Designing a minibinder against an RNA-binding S4 domain-containing protein

A protein surface that mixes greasy side chains with charges and exposed backbone poses a double problem. A binder has to shield the nonpolar parts from water while offering partners to the polar groups it covers. That was the problem at this site on an RNA-binding S4 domain-containing protein from Flavobacteriales. All structures and binding effects described here were computed, and none was measured.

Target sequence: MINKKKPIRSIDNELIRLNKFISNSGICSRREADEFIKLGMVNVNGKIITKMGYKVLPNDIIKYDGQIITNSKPVYILINKPKGFLASSTDKKVKKSVNDLINISNLNKIYPFDNMGRTSSGLLLLSNDLYFKKKLNSSKKGVRMIYKITLDKSINNLNLEKINKAHYINNKKIEFKSVSYISGNSKKDLGIECFNIESGEIVKIFKKINFIVEQIDRVTYGSLTKKDLTRGKWRHLTSKEKGFLQMH

The starting minibinder, 92 residues long: SAEQARQNARVEAIFAEFLPKASPADRVRFERALRLFLDSQRSGRPLTASDKEFALDALKSFIGRFMKGMSDSQFRLMRLAFYIIKLQKGRQ

Structure prediction before any mutation:
Amino acid sequence: MINKKKPIRSIDNELIRLNKFISNSGICSRREADEFIKLGMVNVNGKIITKMGYKVLPNDIIKYDGQIITNSKPVYILINKPKGFLASSTDKKVKKSVNDLINISNLNKIYPFDNMGRTSSGLLLLSNDLYFKKKLNSSKKGVRMIYKITLDKSINNLNLEKINKAHYINNKKIEFKSVSYISGNSKKDLGIECFNIESGEIVKIFKKINFIVEQIDRVTYGSLTKKDLTRGKWRHLTSKEKGFLQMH
Amino acid sequence: SAEQARQNARVEAIFAEFLPKASPADRVRFERALRLFLDSQRSGRPLTASDKEFALDALKSFIGRFMKGMSDSQFRLMRLAFYIIKLQKGRQ
Repeated sequence: MINKKKPIRSIDNELIRLNKFISNSGICSRREADEFIKLGMVNVNGKIITKMGYKVLPNDIIKYDGQIITNSKPVYILINKPKGFLASSTDKKVKKSVNDLINISNLNKIYPFDNMGRTSSGLLLLSNDLYFKKKLNSSKKGVRMIYKITLDKSINNLNLEKINKAHYINNKKIEFKSVSYISGNSKKDLGIECFNIESGEIVKIFKKINFIVEQIDRVTYGSLTKKDLTRGKWRHLTSKEKGFLQMH
Repeated sequence: SAEQARQNARVEAIFAEFLPKASPADRVRFERALRLFLDSQRSGRPLTASDKEFALDALKSFIGRFMKGMSDSQFRLMRLAFYIIKLQKGRQ
């Protein structure tokens, strides 16, 4: 009746479920991969596959939405972004971006986790793992972030209290965990602790109360800090750092 | 089970190693999280929703604070402990 397939040597010929292959590429979750397979977005060796539970060999050529994907480990990069550089890719012909600072072979698919504008600096995470990016951006509590900002003019306690209240940008509720003066600095300088709030959103909130953010620097992103990572430099995340960021 | 008891003892050992390095306030918070984890594991009962929220927050804070000093095996065990709590269905 059922005929067991002859065992294949474990070093060469282990079959991988197509949905796991797709999720390992960093495109999406394993569950999302099944939906994409059903929709006919996945091609194996030139053939569209819609069968659930389909298995592939390591050498199979797998395309998602016309793009070749691999079962290789994704790249995760932390950069201490300097001012003057865009966080986004180099689609536009012009301008300096973080891609100019990151000199890794085959960097075609590395994307930033959020948009830091040219006036923003500090810790920025980049990856080709879209599932990881989506998971971090949609987490319930969000990623803990700390910013240091410098305003165009001193801010008094009354206006600081206004900042500490809930704000709304495009119907997104934004509430800081804390906003405070930095000990030893002028009253133009603030430390902000928050969860999943982009630098551009902070700038807009201060603009609503007539303060211009002249400098904004992300000094903490989750467990990641600037320790041993000077301005303009980048490194790969360690395994522990990746694992911790995925805990939410 | 014998496996669970060994894992629980290792989690206790990790806390014993790193708790002295925490502030007094953090130490109280982390000790409560450990107790909630162990009590839930030993009783087999899931945590209440509020205890679960507290434990997850405190465990994540503990791991984030000390992960640089943890071995890879310690980190993996603490991450497992976190997900054991996270995947519980909350007690009504």

The starting design engaged the target mainly through its third and fourth helices. On helix 3, D57 formed a salt bridge with target K141, while K60, I63 and M67 lay against target F244. On helix 4, F75 covered target K240, G243 and F244, and R79, F82 and Y83 gathered around target M247. Binder Y83 and K86 also hydrogen-bonded to the backbone of target Q246 and H248, respectively. A script chose each replacement and applied it to the working design, meaning the best design up to that point.

Trial 1. F75V was predicted to reduce affinity greatly. The phenylalanine on binder helix 4 had rested on target K240, G243 and F244, and with valine no reliable bound arrangement emerged. Glycine has no side chain, so it leaves a flat spot on a helix that a ring can cover. Valine was probably too short to do so. F75 stayed.

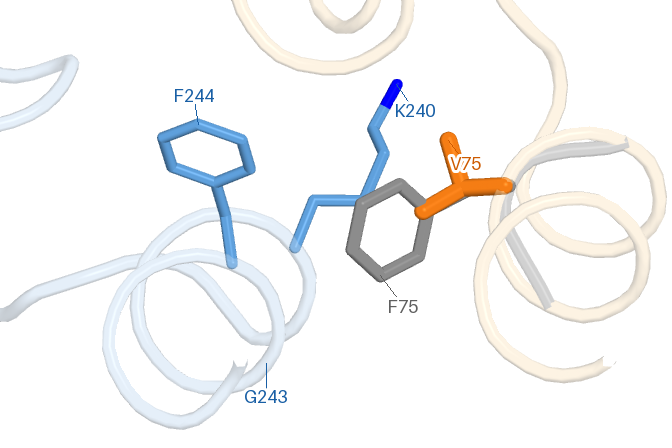
F75V beside target K240, G243 and F244, with the variant laid onto the earlier design's pose, the old side chain in gray, the new one in orange and target residues in blue. Throughout, dashed lines are the polar contacts of just the one model drawn; a bond that most other predictions lack is treated as absent in the text.

Trial 2. Under R79Q, predicted binding to the target was roughly preserved. In this design the helix 4 arginine only leaned on target M247. Glutamine kept that contact and added a hydrogen bond to the backbone of target G243, while binder R76 gained one to target S239. The new bonds brought no clear benefit, perhaps because such groups bond about as well to water. The working design kept R79.

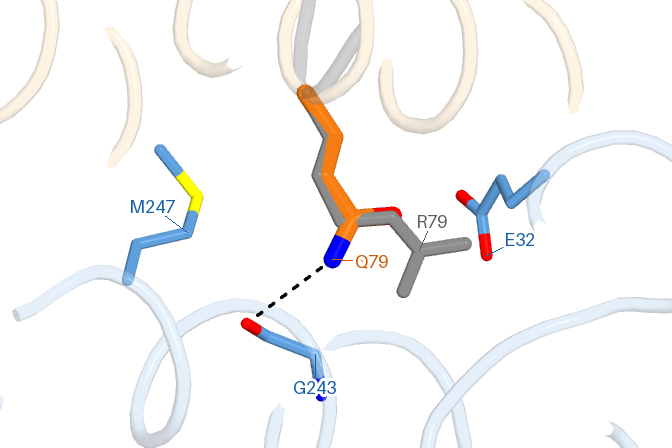
R79Q with target E32, G243 and M247, the old binder laid onto the new pose.

Trial 3. With L87M, the working design was predicted to be far outperformed. Leucine, late in helix 4, had made no consistent contact with the target, whereas methionine settled against target M41. Its long, flexible side chain plausibly reached a nonpolar partner that branched leucine could not. The modelled interface also broadened: binder Y83 now met target F36 and M41, and binder R79 reached target I27, E32, F36, Y64 and G243. The gain therefore probably involved more than the methionine contact itself. This variant became the working design.

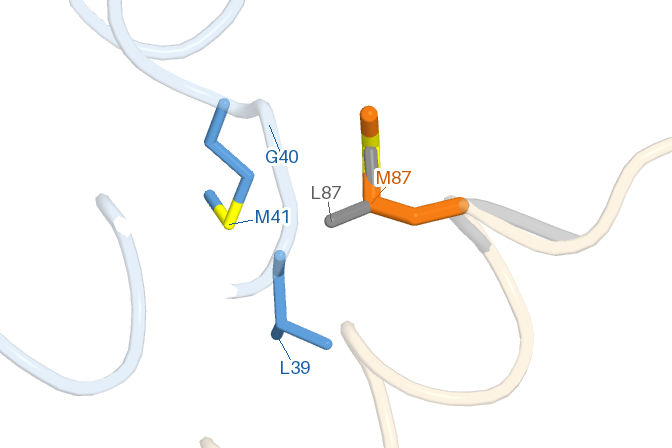
L87M with target L39, G40 and M41, the old binder laid onto the new pose.

Trial 4. The Y83V variant was a worse predicted binder than the working design. The helix 4 tyrosine had lain against target F36, M41 and M247 while hydrogen-bonding to the backbone of Q246. Valine kept F36 and M41 and picked up L39, but lost M247 and the hydrogen bond. Binder M67 also stopped packing against target K240. Tyrosine's length and polar tip apparently let it span parts of the site that valine could not. Y83 was retained.

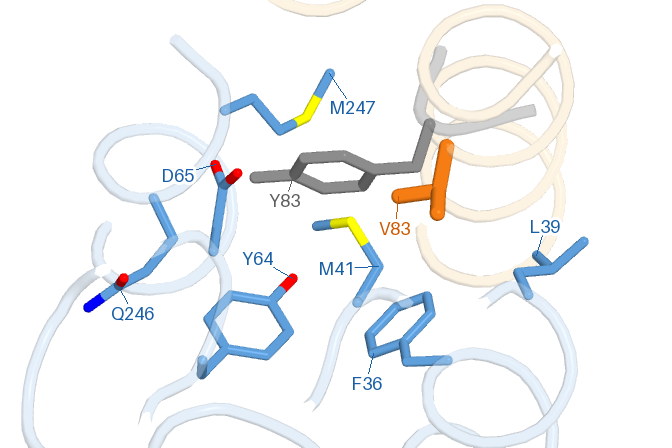
Y83V among target F36, L39, M41, Q246 and M247.

Trial 5. R79I came out as strongly affinity-reducing in the prediction. Arginine now formed a salt bridge with target E32, hydrogen-bonded to Y64 and the backbone of I27, and lay along F36, G243 and M247. Isoleucine kept only the nonpolar contacts with F36 and M247. Binder R76 took up a salt bridge with E32, but hydrogen bonds from binder K68 to target T225 and from binder Y83 to target Q246 disappeared. The position seemed to need arginine's charged head as well as its hydrocarbon stem, and the replacement was dropped.

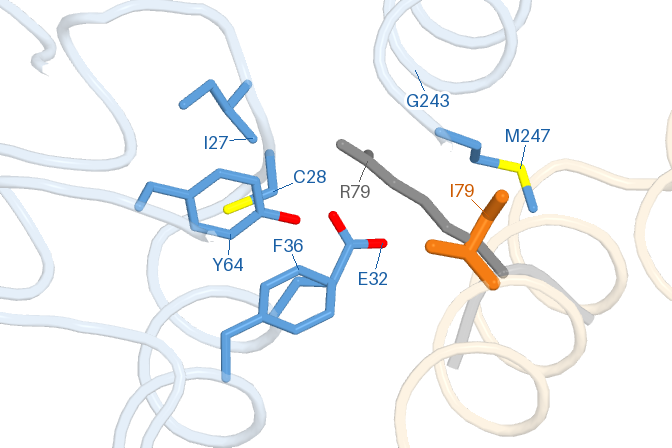
R79I with target I27, E32, F36, Y64, G243 and M247.

Trial 6. Modelled binding was about unchanged under M87F. Phenylalanine kept methionine's contact with target M41 and extended to G40 and D65, while binder R79 lost its hydrogen bond to target Y64 and its contact with G243. Gains and losses may have cancelled. Either side chain could evidently reach M41, and the working design kept methionine.

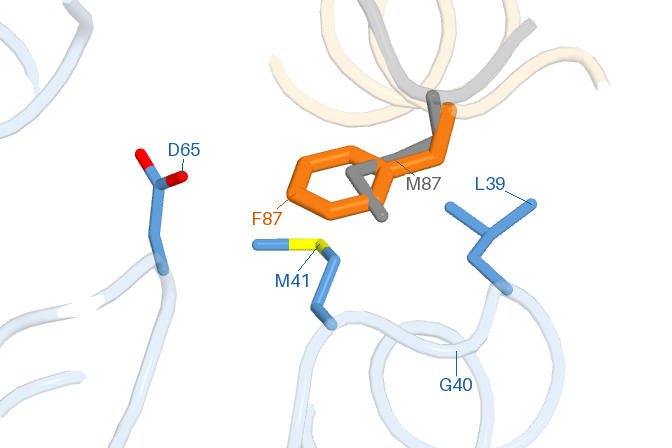
M87F next to target L39, G40, M41 and D65.

Trial 7. Adopting F82L would have left a far weaker predicted binder than the working design. Both side chains touched target M247 from helix 4, so the difference showed elsewhere. Binder K60 lost its hydrogen bond to the M247 backbone and binder R79 left target G243, although R79 gained a bond to target Q246 and binder F75 reached M247. These shifts did not clearly explain so large a drop, though the ring may have supported its neighbours. F82 stayed.

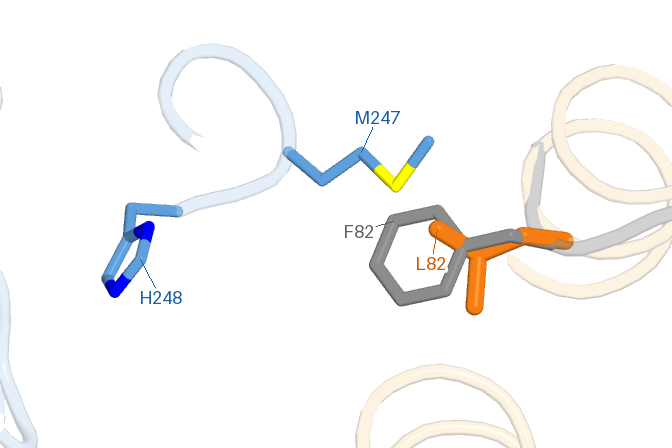
F82L beside target M247 and H248.

Trial 8. Against this target, Y83L was expected to bind much worse than the working design. Leucine only grazed target F36, giving up tyrosine's contacts with M41 and M247 and its bond to the Q246 backbone. Binder R79 gained a bond to Q246 but lost target F36 and Y64, and binder K68 lost target T225. Leucine fared worse than the smaller valine, suggesting that shape mattered as well as size. It was not kept.

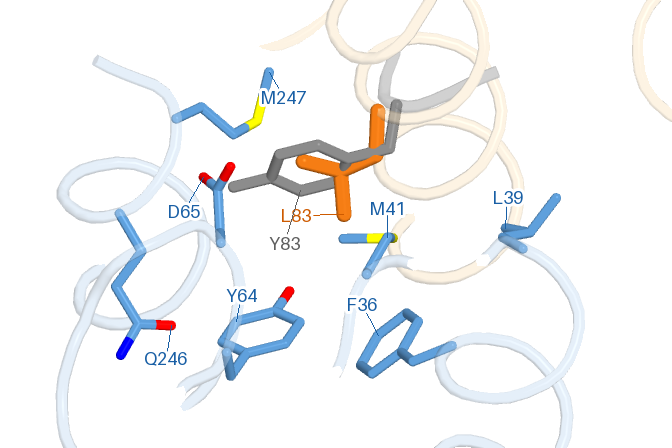
Y83L among target F36, M41, Q246 and M247.

Trial 9. R79Q, now made alongside M87, was predicted to reduce affinity. Glutamine touched only target M247, abandoning arginine's salt bridge with E32 and its contacts with I27, F36, Y64 and G243. Binder Y83 also slipped off target F36. The same replacement had been neutral in trial 2, probably because arginine then had little to lose. A residue's value can depend on how the rest of the binder sits. R79 remained.

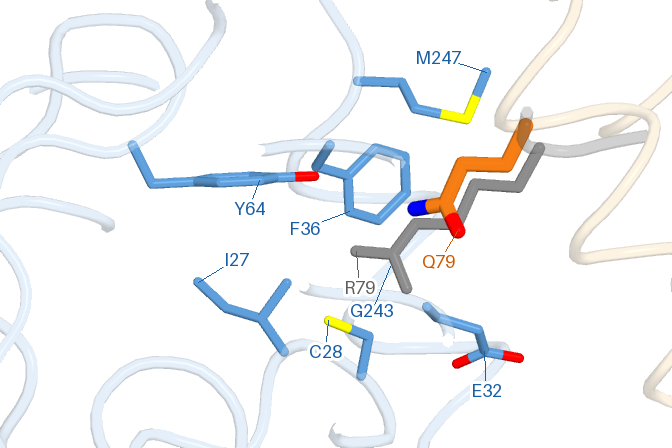
R79Q with target I27, E32, F36, Y64 and M247.

Trial 10. Under F75K, computed binding was severely impaired. No trustworthy pose was found once the ring covering target K240, G243 and F244 was gone. Lysine has length but no flat face, and its positive charge may also have been unwelcome near target K240. The working design kept F75.

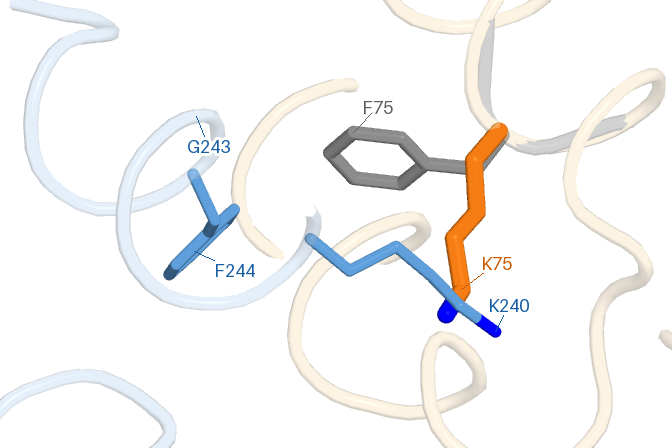
F75K beside target K240, G243 and F244, the variant laid onto the earlier design's pose.

Trial 11. Had R76F gone ahead, the predicted binder would have been far poorer than the working design. The helix 4 arginine had rested against target E32, and phenylalanine spread across E32, E35 and F36. Binder Y83 gained packing and a hydrogen bond with target D65 but left F36, and binder L80 lost target E35. A nonpolar ring probably suited these acidic residues poorly and displaced its neighbours, so the wider contact did not help. R76 stayed.

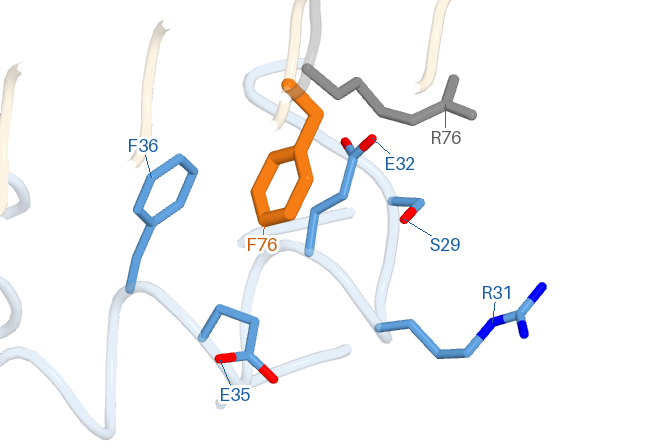
R76F against target E32, E35 and F36.

Trial 12. The F75V variant, this time carrying M87, was a far worse predicted binder than the working design. Removing the ring from target K240, G243 and F244 again left no dependable pose. The broader interface evidently could not make up for it, and F75 was kept.

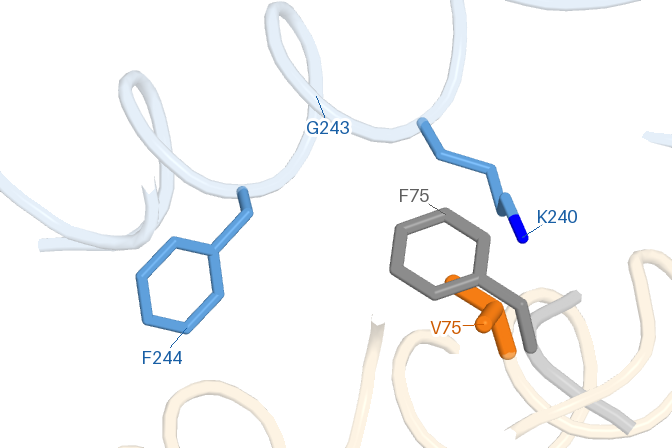
F75V with target K240, G243 and F244.

Trial 13. K68Y was predicted to enhance affinity. The lysine on binder helix 3 had hydrogen-bonded to target T225. Tyrosine instead both packed against target E241 and hydrogen-bonded to it. A tyrosine can cover the hydrocarbon part of a glutamate while still offering it a polar partner, which may explain the gain. This variant became the working design, carrying M87 and Y68.

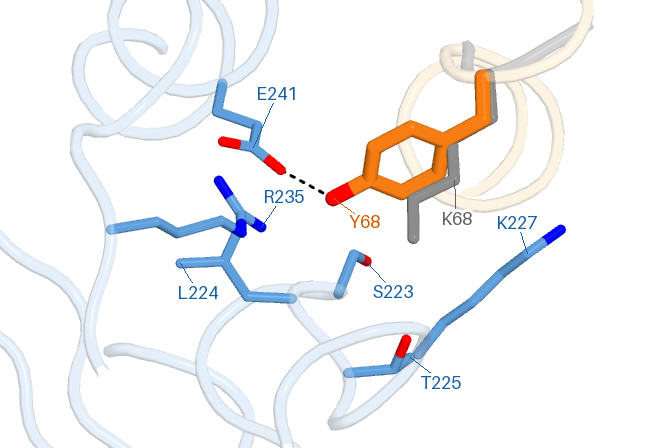
K68Y near target S223, T225, R235 and E241.

Trial 14. Predicted binding was impaired under R79G. Glycine scarcely brushed target M247 and lost all of arginine's polar contacts. Binder F75 reached M247, but binder R76, L80 and Y83 came away from target E32, E35 and F36, respectively. Glycine also tends to destabilize helices. The loss again pointed to arginine's reach and charge, although the contacts did not explain why glycine cost less than isoleucine had. R79 was retained.

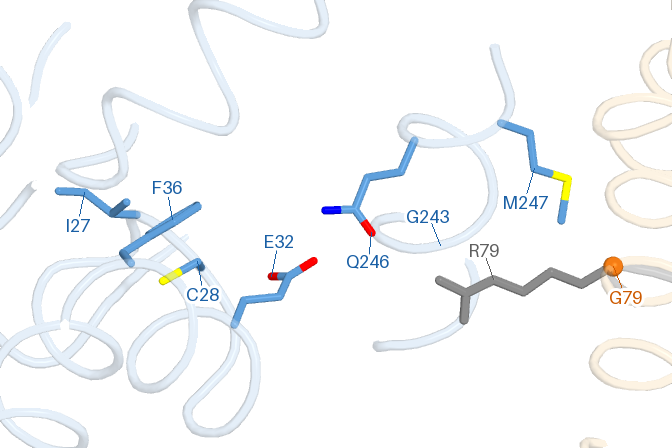
R79G with target I27, E32, F36, G243 and M247.

Trial 15. With Y83W, the variant would have fallen far behind the working design in predicted binding. Tryptophan kept target F36 and M41 and touched D65, but lost M247 and the bond to the Q246 backbone. Binder K86 lost its salt bridge with target D65 and its packing against H248. The larger ring probably crowded this corner and, like valine and leucine, could not stand in for tyrosine's hydroxyl. Y83 stayed.

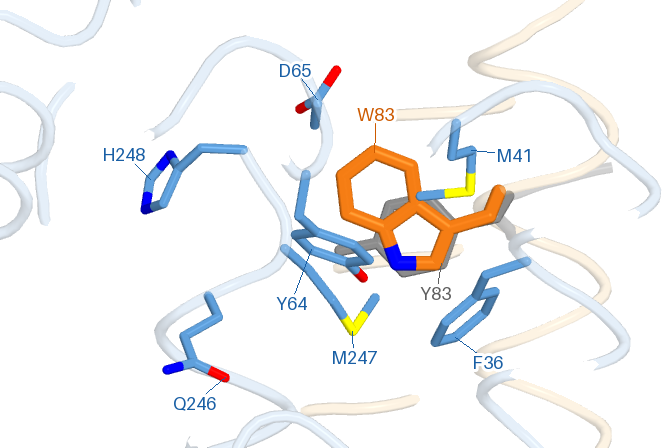
Y83W among target F36, M41, D65, Q246, M247 and H248.

The best design overall was the one from trial 13, carrying L87M and K68Y. It had a confidently modelled interface and was predicted to bind far better than the starting design.

Final sequence: SAEQARQNARVEAIFAEFLPKASPADRVRFERALRLFLDSQRSGRPLTASDKEFALDALKSFIGRFMYGMSDSQFRLMRLAFYIIKMQKGRQ

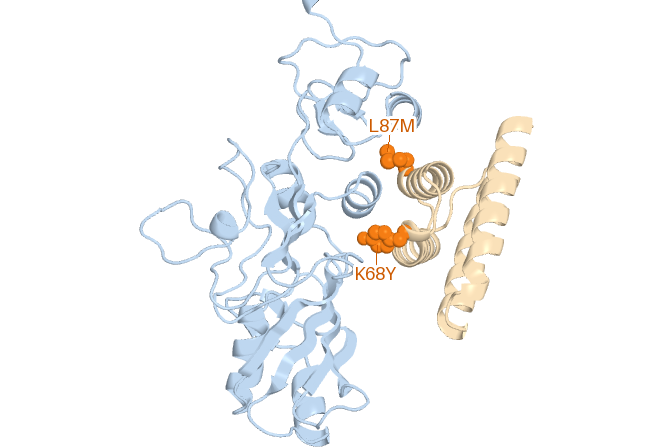
The final complex, with the target in pale blue, the binder in pale orange and the side chains that differ from the start as orange spheres.

For this target, the predictions favored a binder whose fourth helix carried most of the tested interface. They favored phenylalanine at binder position 75, over target K240, G243 and F244, and at 82, beside target M247. Position 83 did best with tyrosine, spanning target F36, M41 and M247 and bonding to the Q246 backbone. Position 87 suited a nonpolar side chain able to reach target M41, either methionine or phenylalanine. With M87 in place, arginine was preferred at 79, tying together target E32, Y64 and the I27 backbone, and at 76, beside the target's acidic residues. On helix 3, tyrosine at 68 was favored against target E241, while D57, K60, I63 and M67 made contacts whose importance went untested.

The predictions argued against trading the interface rings for smaller or charged side chains, enlarging Y83 to tryptophan, removing the charge at 79 or placing phenylalanine at 76. They also suggested judging each replacement by what happened to its neighbours, since new contacts often came at the expense of existing ones.